The binder covered a surface of a Sphingobacteriaceae histidine phosphatase family protein that was formed mostly of loops, with contributions from helices and a strand. This surface was rich in basic and polar side chains and also presented a tryptophan. The binder was a nanobody, and residues are numbered sequentially along each chain, not by an antibody convention. All structures were predicted, and every outcome was inferred from them without measurement.

Target sequence: MAKELIIIRHAKSDWGNANLSDFDRPLNKRGRTNAPEMAHRLVKQKIKPQLIVSSNALRAITTAKFFADTWQMPLDEIKQEPRIYEANVRTLLEVVNKLDNKFDQIALFGHNPGLTDLVNYFDGHIDNMPTCSVVLLQFPFNDWAMASEGTAKVLLFDYPKSGED

Starting nanobody: QVQLQESGGGLVQAGGSLRLSCAASGNIFRIEEMGWYRQAPGKEREFVAGIEGGRTDYADSVKGRFTISRDNAKNTVYLQMNSLKPEDTAVYYCAARGYSESDDYWGQGTQVTVSS

The starting design had no reliably predicted pose and served as the initial running best.

## Position 52

The CDR2 mutation E52W was computed to be unfavorable. It replaced an acid with a bulky aromatic ring, but neither design docked convincingly, so contacts could not explain the result.

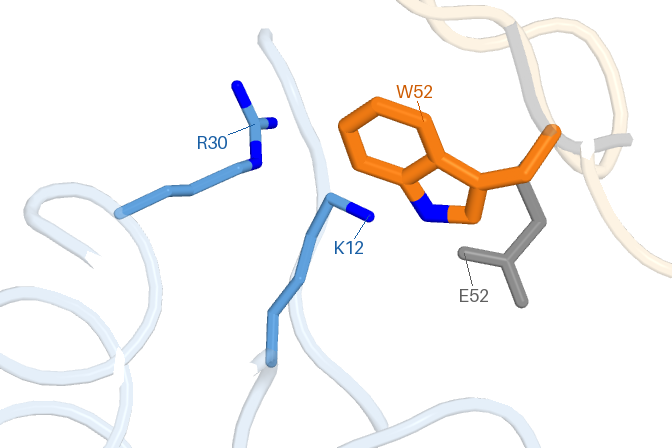
E52W is shown near target Lys12 and Arg30, with the old binder laid onto the new pose, the old side chain gray, the new one orange and target residues blue. These views use one predicted model apiece and draw its polar contacts as dashes; the discussion ignores those that don't recur across predictions.

## Positions 33, 97 and 100

A variant combining E33K in CDR1 with R97Y and S100V in CDR3 came out behind in the prediction. Its placement remained uncertain, and the effects of the charge reversal and the two more hydrophobic side chains could not be separated.

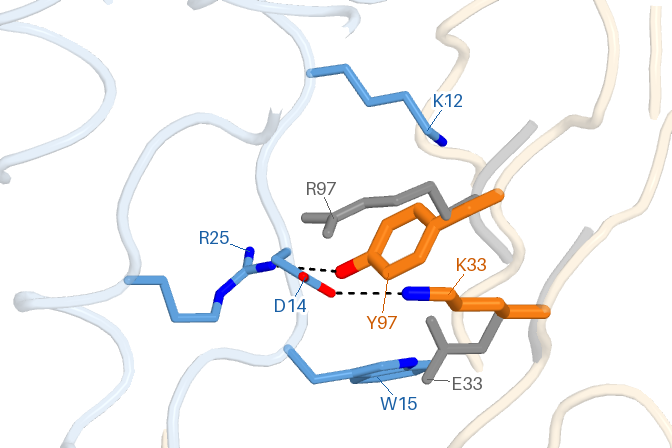
R97Y and E33K are shown near target Lys12, Asp14, Trp15 and Arg25, with the old binder laid onto the new pose.

## Position 95

A95L, at the base of CDR3, made essentially no difference to the prediction. The larger aliphatic side chain left the pose unresolved, and alanine was retained.

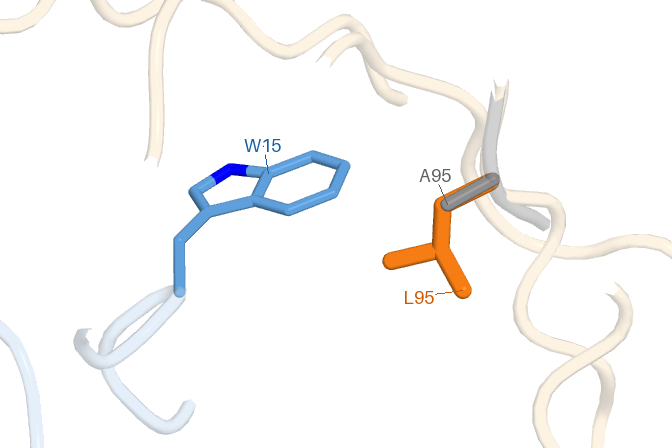
A95L is shown near target Trp15, with the old binder laid onto the new pose.

## Positions 33, 97 and 99

Together, E33V in CDR1 and R97K and Y99K in CDR3 were expected to hurt. The added net positive charge may have been ill suited to a basic surface, but without a dependable pose this remained conjecture.

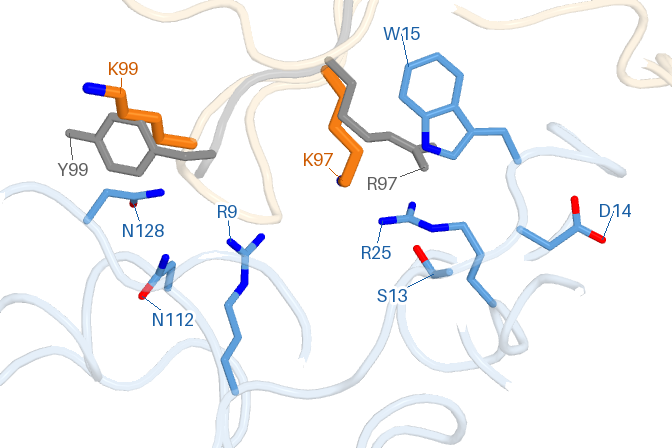
R97K and Y99K are shown with target residues including Arg9, Trp15, Arg25 and Asn128.

## Position 97

R97D in CDR3 gave what was expected to be a weaker binder. The pose was still undefined and offered no explanation, although making the binder more acidic was evidently not sufficient.

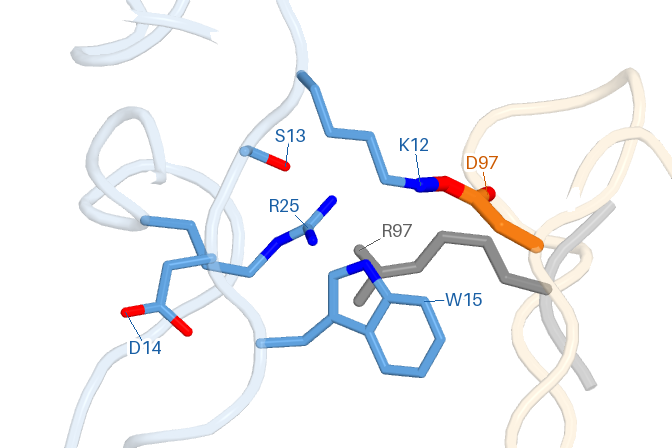
R97D is shown with target residues including Lys12, Asp14, Trp15 and Arg25.

## Position 102

The CDR3 mutation S102K was computed to be favorable and became the running best. A credible pose now emerged, in which binder Lys102 lay against target Glu86 and formed a salt bridge with it. Lysine offered reach and a positive charge that serine lacked, which may have helped to fix the binder's orientation.

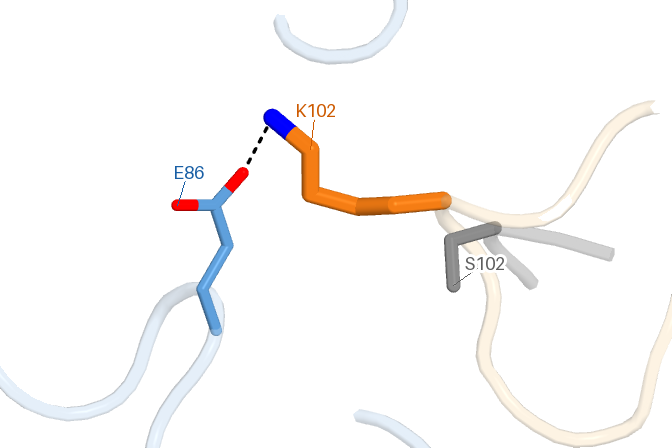
S102K is shown beside target Glu86.

## Positions 28, 55 and 100

The combination of I28T in CDR1, R55G in CDR2 and S100N in CDR3 came out ahead in the prediction, and all three were carried forward. Binder Arg55 had sat close to the like-charged target Arg30, whereas Gly55 merely grazed target Gly163. Binder Glu52 also gained packing against target Lys12.

Position 28 made no persistent contact in either form, and Asn100 rested on target Pro113 as serine had. Relief of repulsion was a plausible reason for the gain, but R55G was not tested alone.

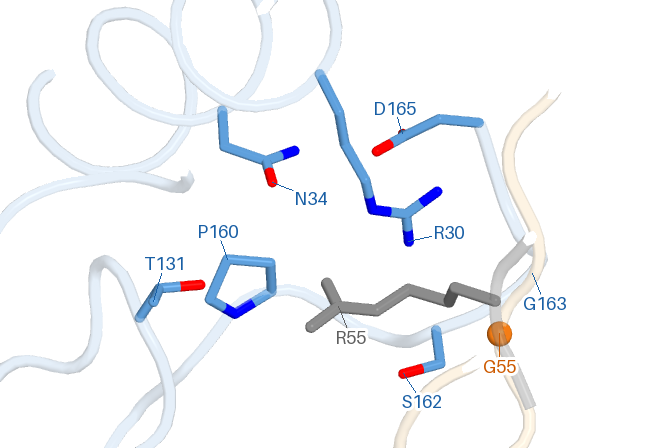
R55G is shown with target residues including Arg30, Pro160, Ser162 and Gly163.

## Position 56

T56A in CDR2 was computed to be about neutral and was not adopted. Binder Thr56 had made a backbone hydrogen bond to target Arg30, which Ala56 only brushed. That bond therefore appeared dispensable.

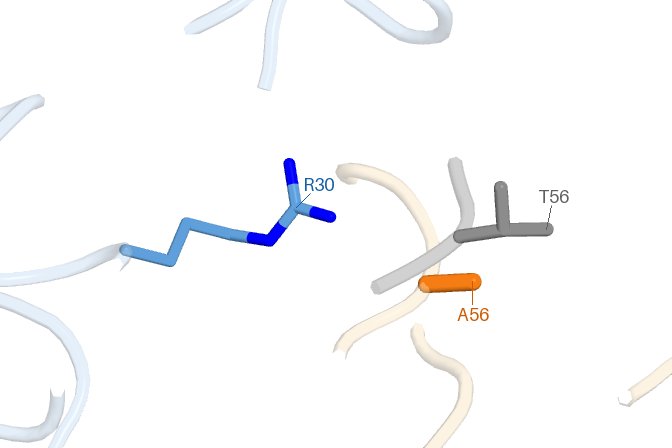
T56A is shown beside target Arg30.

## Position 101

E101Y in CDR3 was expected to hurt severely. Binder Glu101 had formed salt bridges with target Arg9 and Arg59, hydrogen-bonded to His10, His111 and the backbone of Asn112, and packed against those last three residues. With tyrosine, the pose could no longer be predicted reliably. A carboxylate suits such a cluster of positive charges and hydrogen-bond donors, and a large neutral ring probably could not substitute.

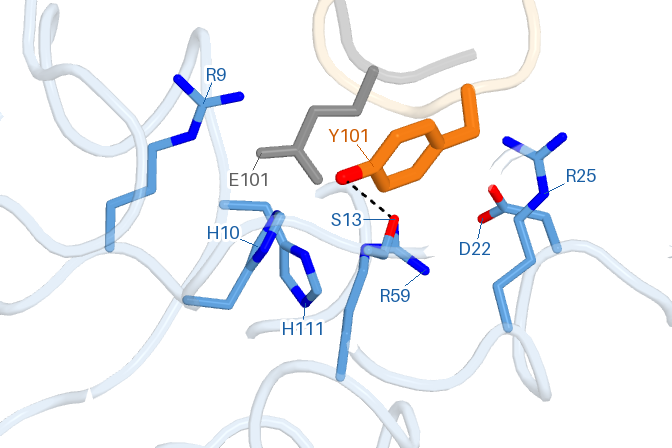
E101Y is shown with target residues including Arg9, His10, Arg59 and His111.

## Position 104

With D104F in CDR3, the design came out far ahead in the prediction and became the running best. Binder Asp104 had made only glancing contact with target Trp15 and Arg25, whereas Phe104 packed against Trp15. An aromatic ring complements the broad face of an indole better than a carboxylate does, which probably contributed to the gain.

The surrounding contacts also changed. Binder Phe47 settled against Trp15 as Ala95 and Arg97 stopped packing on it, and binder Tyr37 lost its packing on target Gly16. In CDR2, target Arg30 gained a salt bridge from Glu52 and a backbone hydrogen bond from Gly54.

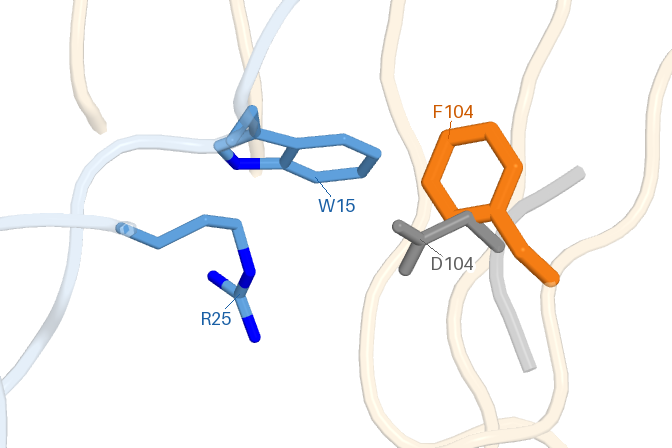
D104F is shown with target Trp15 and Arg25.

## Position 32

The CDR1 mutation E32M was computed to be unfavorable. Binder Glu32 had paired with the charge of target Arg9 and hydrogen-bonded to Asn128, while methionine kept only a faint contact with Asn128. Binder Tyr99 exchanged packing on Asn128 for packing on target Pro113, and binder Lys102 recovered its salt bridge to Glu86, which had lapsed. These gains apparently did not offset the loss of the acid.

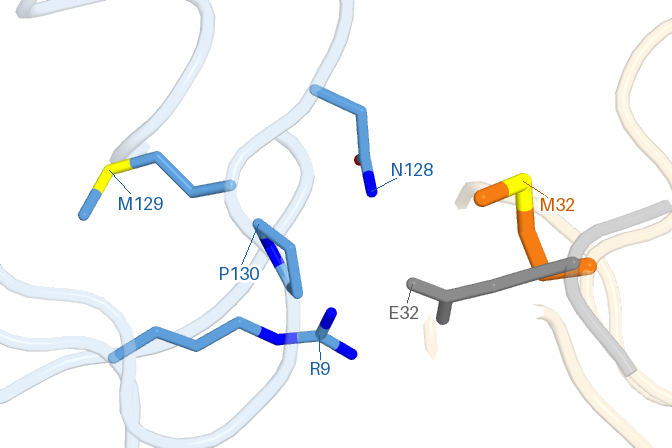
E32M is shown with target Arg9, Asn128, Met129 and Pro130.

## Position 57

D57S in CDR2 was expected to yield a much weaker binder. Binder Asp57 had formed a salt bridge with target Arg30 and a hydrogen bond with Asn28; serine scarcely reached Asn28. Binder Glu32 also lost its hydrogen bond to target Asn128, although framework Glu44 gained one to target Asn19. The result suggested that a short, neutral hydroxyl could not replace a negative charge beside Arg30.

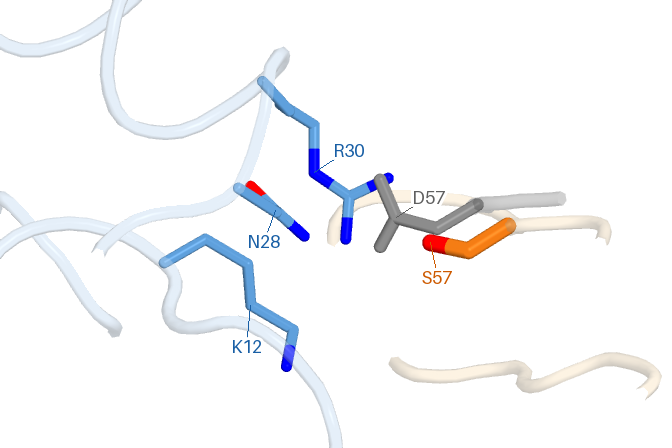
D57S is shown with target Lys12, Asn28 and Arg30.

## Position 55

The variant with G55F in CDR2 came out behind in the prediction. Glycine had only skimmed target Arg30, whereas phenylalanine packed against Arg30, Pro160, Lys161 and Ser162, and binder Glu44 again bonded to target Asn19. However, binder Gly54 and Asp57 lost their hydrogen bonds to Arg30 and Asn28, respectively, and Glu52 no longer packed on target Lys12. The ring seemed to gain its contacts by disturbing the rest of CDR2.

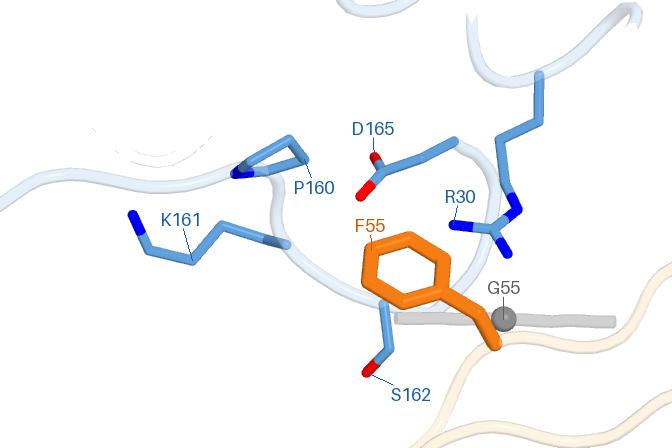
G55F is shown with target residues including Arg30, Pro160, Lys161 and Ser162.

## Position 101

E101N in CDR3 was computed to be highly unfavorable. The glutamate's salt bridges and hydrogen bonds disappeared, and asparagine simply lay against target Asp22. Binder Arg97 and Tyr99 gained packing on target Arg25 and Asn112, respectively, but Glu32 lost its bond to Asn128 and Asn100 its packing on Pro113. Since both a small amide and a large ring fared badly, the site probably required the glutamate's charge, its reach or both.

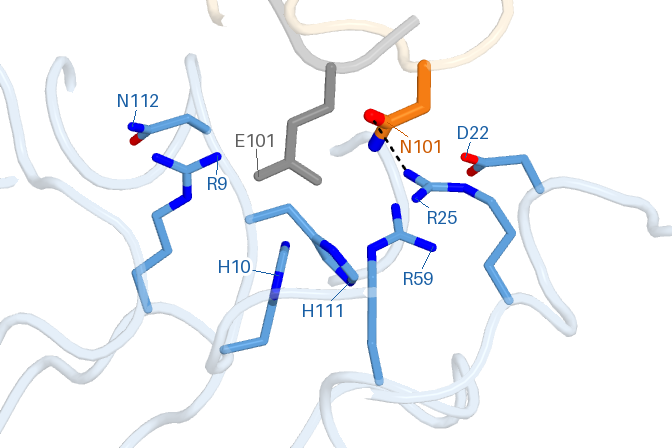
E101N is shown with target residues including Arg9, His10, Asp22, Arg59 and His111.

## Position 100

The CDR3 mutation N100V was expected to hurt greatly. Both side chains packed on target Pro113. Binder Tyr99 gained packing there too and Lys102 regained its salt bridge to target Glu86, while Glu32 lost its hydrogen bond to target Asn128. These changes did not account for so large an effect. The β-branched valine may have constrained the loop just before Glu101 in a way that serine and asparagine did not.

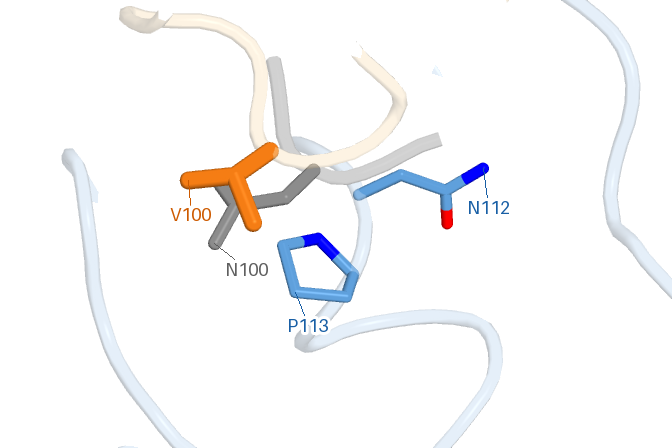
N100V is shown with target Asn112 and Pro113.

## Position 97

R97E in CDR3 came out behind in the prediction. Binder Arg97 had hydrogen-bonded to the backbone of target Trp15, despite lying near the like-charged Arg25. Glutamate instead formed a salt bridge with target Lys12 and both bonded to and packed on Trp15, and the pose shifted.

Binder Glu33 and Asp60 gained salt bridges to target Arg30 and Lys29, respectively, and Glu101 packed on Arg9. However, Glu33 lost its packing on Trp15, and framework Tyr37 lost its hydrogen bonds to the backbone of target Trp15 and Gly16. Disruption around the tryptophan may have outweighed the better charge pairing.

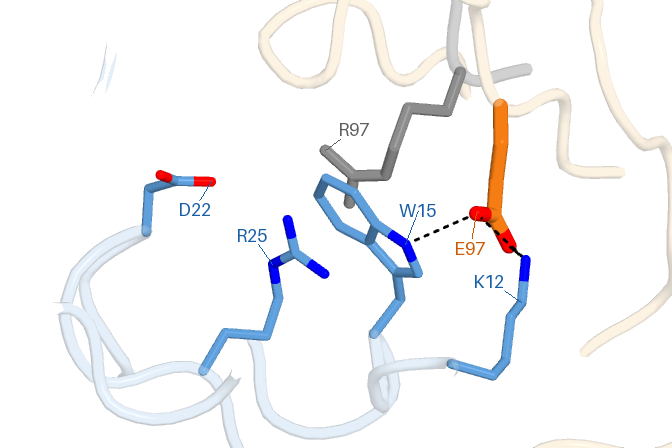
R97E is shown with target Lys12, Trp15, Asp22 and Arg25.

## The final design and the target's preferences

The best design overall carried I28T, R55G, S100N, S102K and D104F. It had a confidently predicted interface and was expected to be a much stronger binder than the start.

Final nanobody: QVQLQESGGGLVQAGGSLRLSCAASGNTFRIEEMGWYRQAPGKEREFVAGIEGGGTDYADSVKGRFTISRDNAKNTVYLQMNSLKPEDTAVYYCAARGYNEKDFYWGQGTQVTVSS

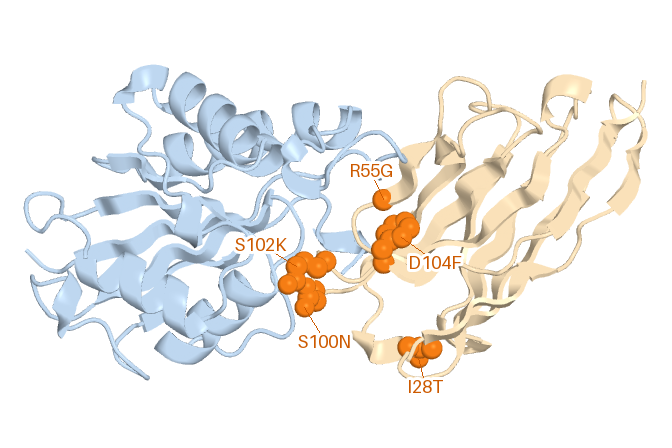
The final complex is shown with the target pale blue, the binder pale orange and the side chains that differ from the start as orange spheres.

The predictions favored acids placed against the target's arginines: above all binder Glu101 at Arg9 and Arg59 and Asp57 at Arg30, followed by Glu32 at Arg9. Binder Glu52 and Glu33 added salt bridges to Arg30 and Lys12, respectively. Target Trp15 called for aromatic packing, supplied by binder Phe104 alongside framework Tyr37 and Phe47. Lysine was favored at binder position 102, beside target Glu86, although the final model showed only packing there. The best design also had glycine at 55, a small polar residue at 100 and arginine at 97, while the alanine at 56 had made little difference.

The predictions argued against neutralizing the acids at 32, 57 and 101, and against phenylalanine at 55, valine at 100 or an acid at 97. Additional packing or salt bridges were not expected to help when they came at the cost of established contacts around target Trp15 and Arg30.